Designing a minibinder against an IS200/IS605 family transposase

A tyrosine stands out on the target strand that runs through this site, an aromatic ring beside a stretch of backbone open to pairing with another strand. The target is an IS200/IS605 family transposase from an unclassified Chamaesiphon, possibly just one domain of it, and the binder is a 69-residue miniprotein. All structures and binding effects here are computed, not measured.

Target sequence: MPSNFTRIYIHHIWSTWDRQPMLIPEVRDAVYKVIREECKSLKCEVIRIGGISDHIHLLATLNPTISLADFVKQVKGSSSHFINQEIQPDFLFKWQGSYGALTVSKSGVDDLCEYIDGQEEHHRRKSLIPDWEPI

Starting binder: GLRDLLAAARRLESEMHGRPMPEAPAVFDKLAAEIIAMAGKDYEVAFWVNENEKTGTVDVTAKIKPAPQ

The predicted pose of the binder on its target:
Amino acid sequence: MPSNFTRIYIHHIWSTWDRQPMLIPEVRDAVYKVIREECKSLKCEVIRIGGISDHIHLLATLNPTISLADFVKQVKGSSSHFINQEIQPDFLFKWQGSYGALTVSKSGVDDLCEYIDGQEEHHRRKSLIPDWEPI
Amino acid sequence: GLRDLLAAARRLESEMHGRPMPEAPAVFDKLAAEIIAMAGKDYEVAFWVNENEKTGTVDVTAKIKPAPQ
């Protein structure tokens, strides 16, 4: 029998550099696609991804063979590289170096998915959950 | 227990305080993995990893709360 059973859900949060509204529709779509591809290659399952123009919420499983910091570094690096090399918007795309990482209980996954799905509405109505928004 | 978990969180914050950015990932990953394992299903853990580009250093804040039912 395998000696481990792990089901670790991590809510990752990070923003664009200086919270500039860089995640315009074309850029955002490409970023999400790259993030999903990177998570797949790292054997981390994406459960939900969302955000608005200045930040990302990513709910994913944690692959125990890769560290938390290395995961974030690879996903940020691959996405920023792709945007600047392939999409080439009228600005230099850059992520903020800081990030949040929160464990999520199995019972909390559905509520968080709903929060992530409603990011535009939550920010418009100012119905934010402080623990789930970056400093 | 909660006391041990809180002590581990404070240790992580102390170890990470003002840590040079090149060193920060390895130290953080080791200590964070220990805390995540200790929290198990009973607690949720939040890490806020703040890079200060002006000083080239990192700080981390860690929060512990009971997991929702």

In the starting model, the binder's second strand lies along the target strand, with binder V45, F47 and V49 pairing backbone to backbone with target T103, A101 and Y99. The binder's second helix brings F28 and D29 against target residues S67 to A69. Each step edits the incumbent, the best design so far, and is compared with it.

According to the prediction, E53Q makes the binder much worse at holding the target. E53 sits in a binder loop and only grazes target K94. Glutamine keeps the size but drops the negative charge, and the variant cannot be placed on the target with confidence. Attraction to the lysine may matter, though so light a contact hardly explains so large a loss. The starting design stays.

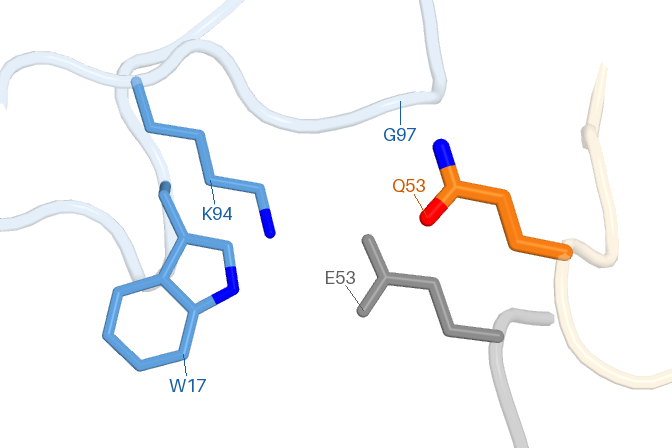
E53Q near target W17, K94 and G97, with the old side chain in gray, the new one in orange and target residues in blue. Throughout, dashed lines are the polar contacts of just the one model drawn; the description keeps to bonds found in a majority of the models.

Incorporating D29T+V49T is predicted to reduce affinity sharply. Binder D29 hydrogen bonds to target S67 and to the backbone of L68 and A69, while binder V49 rests against target Y99. Threonine branches close to the backbone, which may spoil the first arrangement, and it puts a hydroxyl into the second. No reliable complex emerges, and neither edit can be blamed alone. Both are dropped.

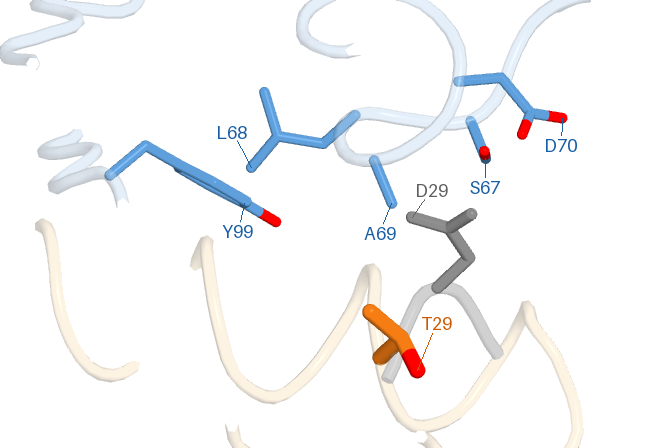
D29T with target S67, L68, A69, D70 and Y99.

A change is made to the binder's pairing strand: V45I+A46V. The predicted outcome for binding is a steep decline. Binder I45 keeps the backbone bonds to target T103, and V46 touches target L102 as the alanine does. The only contact lost is farther off, between the backbone of binder Q69 and target S107. The added bulk may fit poorly, but the contacts do not account for the size of the drop. The incumbent stands.

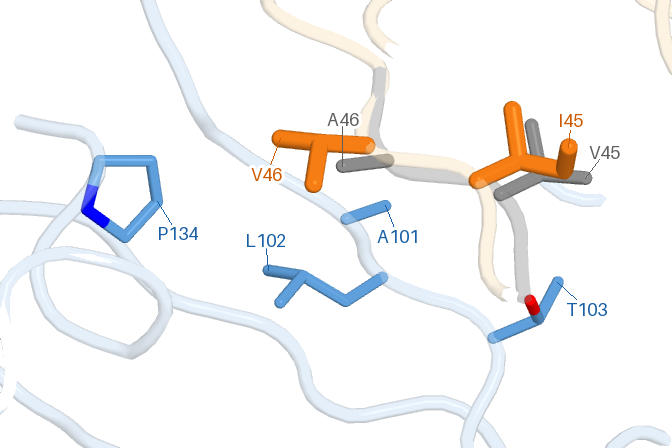
V45I+A46V with target A101, L102, T103 and P134.

In the prediction, V49E leaves the binder far less able to hold the target. Valine favors strand structure and offers a nonpolar surface to target Y99. Glutamate brings a charge to that spot, probably at the cost of shedding water, and the model no longer finds a trustworthy binding position. V49 stays.

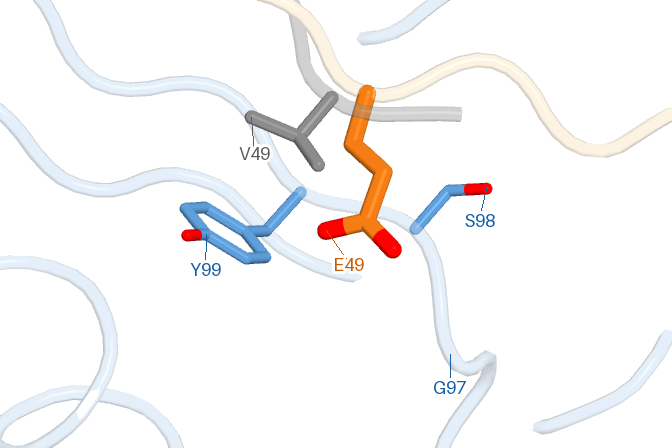
V49E, laid onto the earlier design's pose, with target G97, S98 and Y99.

Incorporating E44M is expected to cut affinity heavily. At the start of the pairing strand, binder E44 hydrogen bonds to both the side chain and the backbone of target S105. Methionine has similar reach but no carboxylate to accept those bonds, which may be why its placement on the target becomes uncertain. The edit is discarded.

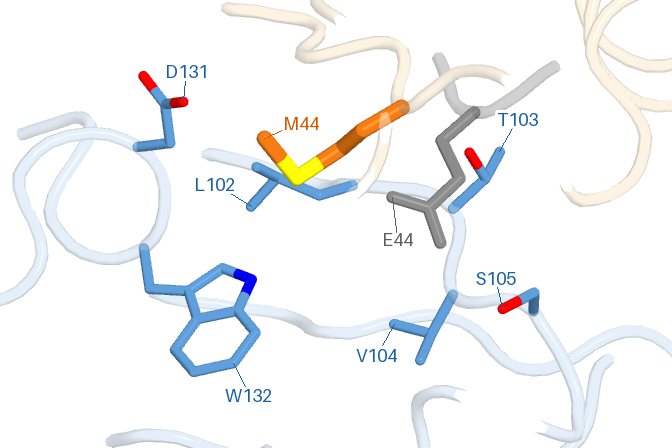
E44M with target L102, T103, V104, S105, D131 and W132.

The binder next receives D29M+V49S, and the computed outcome for binding is a large decline. Methionine gives up the oxygens with which binder D29 engages target S67 and the neighboring backbone. Serine offers target Y99 less nonpolar surface than valine does. Either could explain why no dependable complex forms, and neither is kept.

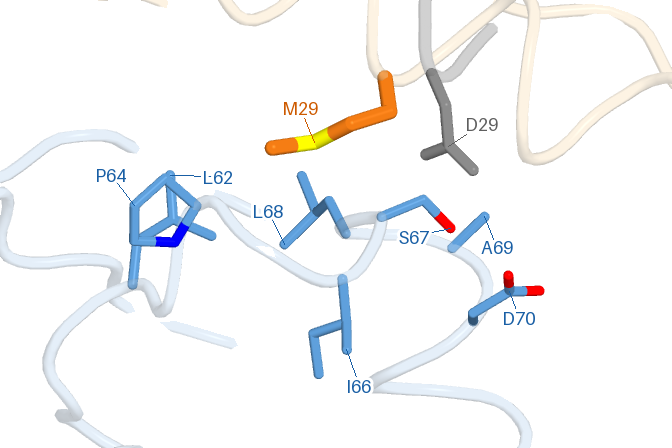
D29M with target L62, P64, I66, S67, L68, A69 and D70.

According to the prediction, E44D greatly weakens the binder's hold. Aspartate keeps the charge but is one carbon shorter, and the variant has no convincing position on the target. Taken with E44M, this suggests that bonding to target S105 takes both the polar tip and the length of glutamate. E44 stays.

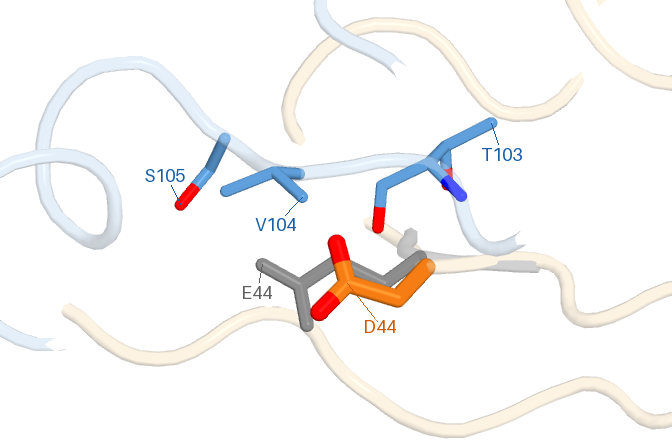
E44D with target T103, V104 and S105.

Incorporating D29H is predicted to lower affinity steeply. Histidine removes a negative charge that lies close to target D70, and it can still form hydrogen bonds. Its ring, however, may be too bulky for the spot beside target S67 and A69, and the model cannot settle on a complex. The starting design remains the incumbent.

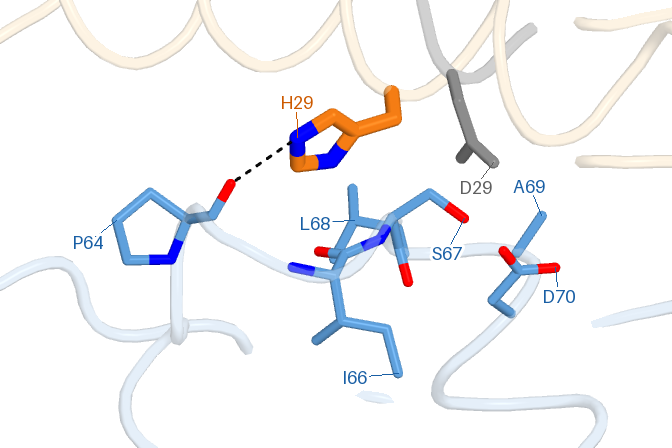
D29H with target P64, I66, S67, L68, A69 and D70.

A pair of edits is made to the binder: D29N+D59S. The predicted outcome for binding is a large improvement. Binder N29 keeps the hydrogen bonds to target S67 and the A69 backbone, though the one to the L68 backbone is not seen here, and the clash of like charges with target D70 is gone. Position 59, on the binder's third strand, has no lasting target contact before or after.

Elsewhere, binder F47 now meets target L68 and binder P68 meets target S105, while binder Q69 loses its bond to target S107. Asparagine plausibly helps by keeping the shape of aspartate without its charge, but a contribution from D59S cannot be excluded. The pair is carried forward as the new incumbent.

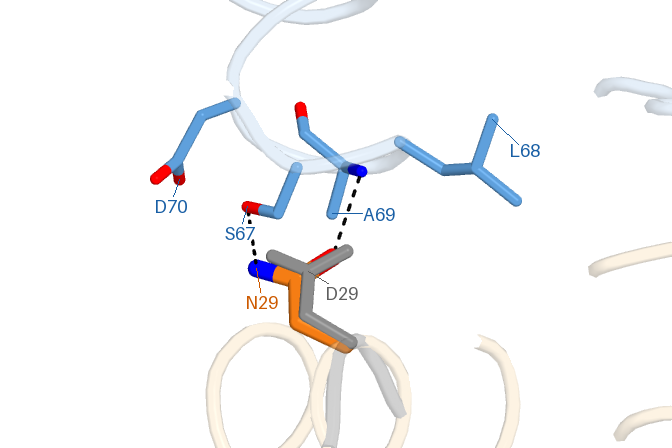
D29N with target S67, L68, A69 and D70.

By the prediction, N52D makes the binder better at holding the target. This position ends the binder's pairing strand, and neither residue touches the target steadily, so direct contacts do not explain the gain. In the resulting design, neighboring binder E53 forms a salt bridge with target K94, which hints at an effect on the loop's shape or charge. N52D joins the incumbent.

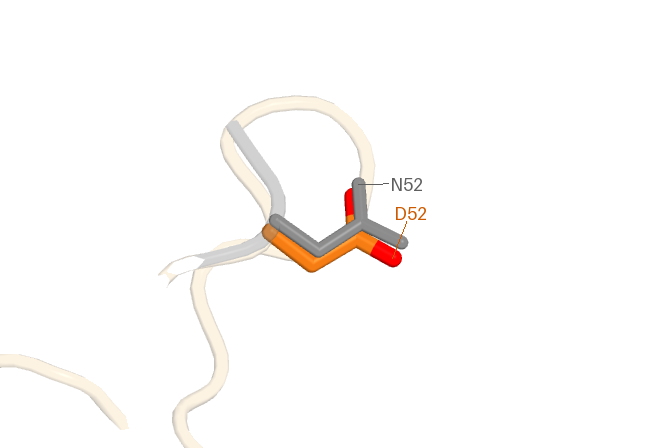
N52D, with no target residue close enough to be drawn.

Incorporating F47L+V49T is expected to reduce affinity. Binder L47 still pairs with the backbone of target A101 but loses the contact that phenylalanine makes with target L68. Binder T49 keeps its pairing and contact with target Y99 and adds a hydrogen bond to that residue's backbone. The lost nonpolar contact may outweigh the new bond, although threonine could carry a cost of its own. Both edits are set aside.

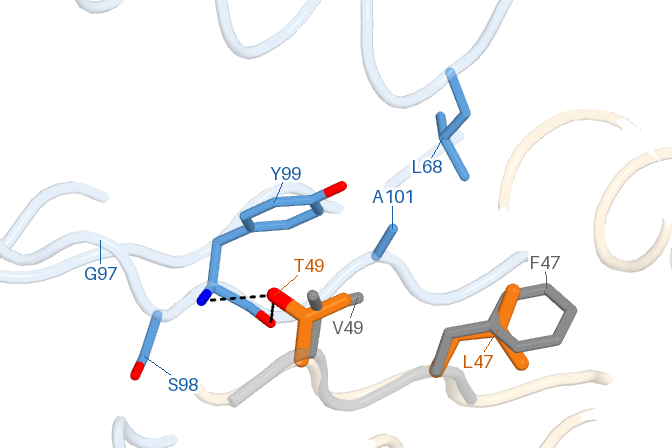
F47L+V49T with target L68, G97, S98, Y99 and A101.

The binder is given F28M+Y43F, and the modelled outcome for binding is a severe decline. Binder F28 leans on target L68 from the second helix, and flexible methionine may be a poor substitute for its rigid ring. Binder Y43 only brushes target T103, though its hydroxyl could matter to the binder's own fold. With no credible complex to inspect, the two effects cannot be separated. The incumbent is unchanged.

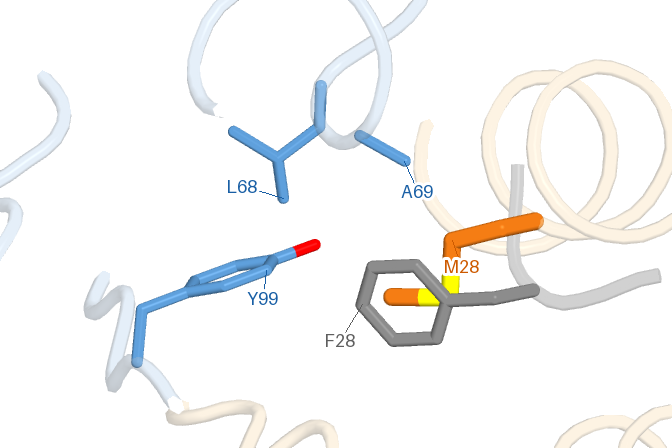
F28M with target L68, A69 and Y99.

According to the prediction, E53S+A67Y makes the binder worse at holding the target. Serine at binder position 53 gives up the salt bridge with target K94. In the binder's tail, A67 scarcely reaches target S105, whereas Y67 lies against V104 and S105 and hydrogen bonds to T103 and the backbone from T103 to S105. Binder K65 also gains a salt bridge with target D131.

However, binder E44 loses its hydrogen bonds to target S105, and binder P68 loses its contact there. The tyrosine appears to win its contacts by displacing existing ones, though the missing bridge to K94 may share the blame. Neither edit is retained.

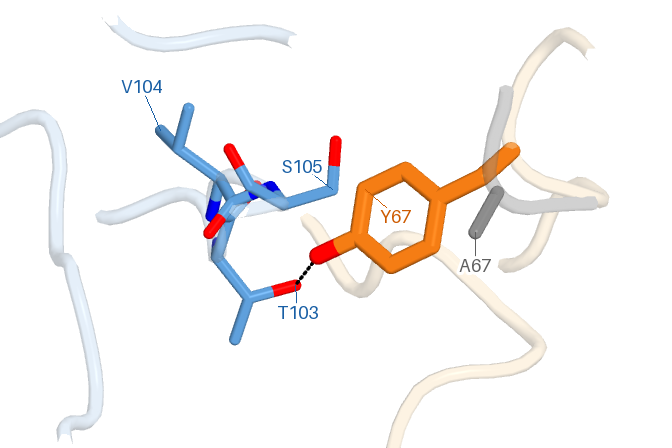
A67Y with target T103, V104 and S105.

Incorporating K65R is predicted to leave affinity about the same. In the incumbent, K65 on the binder's third strand has no steady partner. Arginine forms a salt bridge with target D131, and the backbone of binder P68 gains a hydrogen bond to target S107. Exposed salt bridges compete with water and often yield little, which may apply here. The incumbent keeps K65.

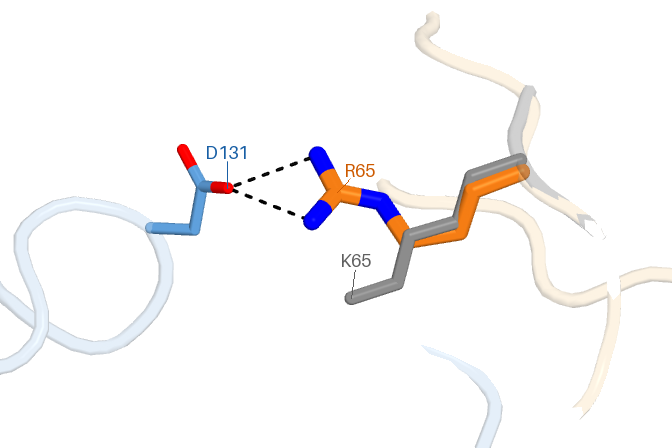
K65R with target D131.

Another change is made to the binder: E44Y. The predicted outcome for binding is a major decline. A large ring replaces the carboxylate that bonds to target S105, and the variant's position on the target is left in doubt. The tyrosine hydroxyl seems unable to stand in for glutamate, in keeping with the methionine and aspartate results. The edit is dropped.

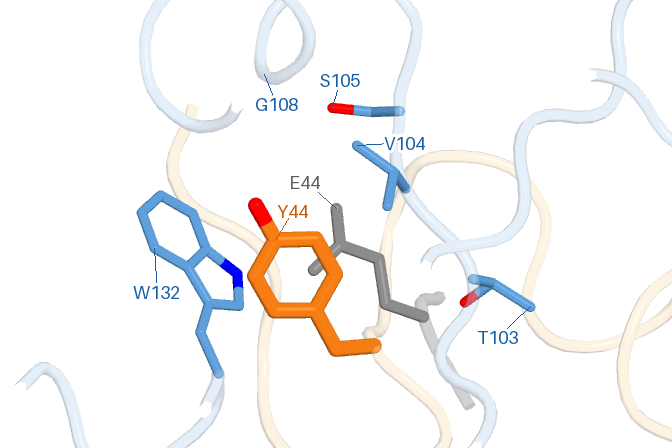
E44Y with target T103, V104, S105, G108 and W132.

The prediction is that I36V+A67F makes the binder much worse at holding the target. On the binder's second helix, I36 touches target I8 and T103, while the shorter valine reaches only T103. Binder F67 lies against target V104 and S105 without the hydrogen bonds that tyrosine makes. Binder K65 again bridges to target D131, but binder E44 loses its bonds to S105 and binder W48 loses contact with target I13. Both aromatic residues tried at position 67 thus seem to dislodge E44, though I36V may add to the damage. Neither edit is carried forward.

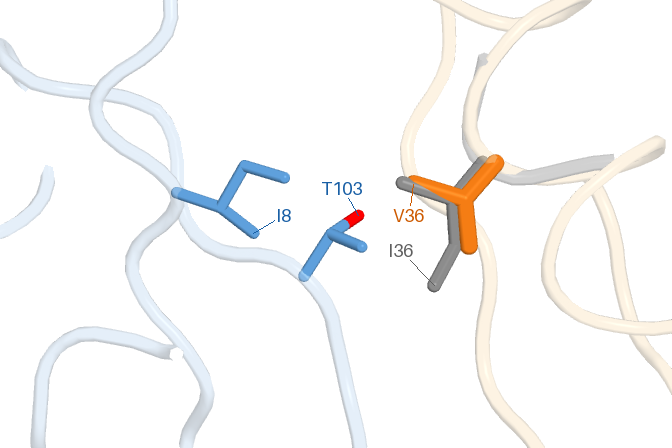
I36V with target I8 and T103.

The best design overall carries D29N+N52D+D59S. It is predicted to bind far better than the start, and its interface is modelled with confidence.

Final binder: GLRDLLAAARRLESEMHGRPMPEAPAVFNKLAAEIIAMAGKDYEVAFWVNEDEKTGTVSVTAKIKPAPQ

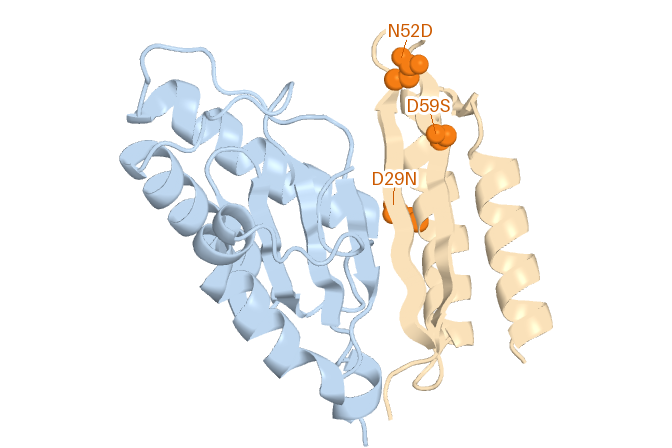
The whole final complex, with the target in pale blue, the binder in pale orange and the side chains that differ from the start as orange spheres.

The predictions favor a binder that pairs its strand with target Y99, A101 and T103 and surrounds that pairing with nonpolar contacts. In the best design, binder V49 rests on target Y99, A46 on L102, F28 and F47 on L68, and I36 on I8 and T103. Binder W48 spreads across target I13, Y99, G100, L102, E133 and P134. Variants with a charged or polar residue at 49, more bulk at 45 and 46, or smaller side chains at 28, 36 and 47 all fare worse, although most of these edits come in pairs.

Around that core, the predictions favor precisely sized polar side chains: glutamate at binder position 44 for target S105, and a compact, neutral asparagine at 29 for target S67 and the L68 and A69 backbone beside D70. They also favor keeping glutamate at 53 for target K94, with aspartate next door at 52. An added salt bridge to target D131 brings no clear predicted gain. The things to avoid are a bulky residue at binder position 29, a substitute for E44, and an aromatic ring at 67 that gains contacts at the expense of E44's bonds to the target.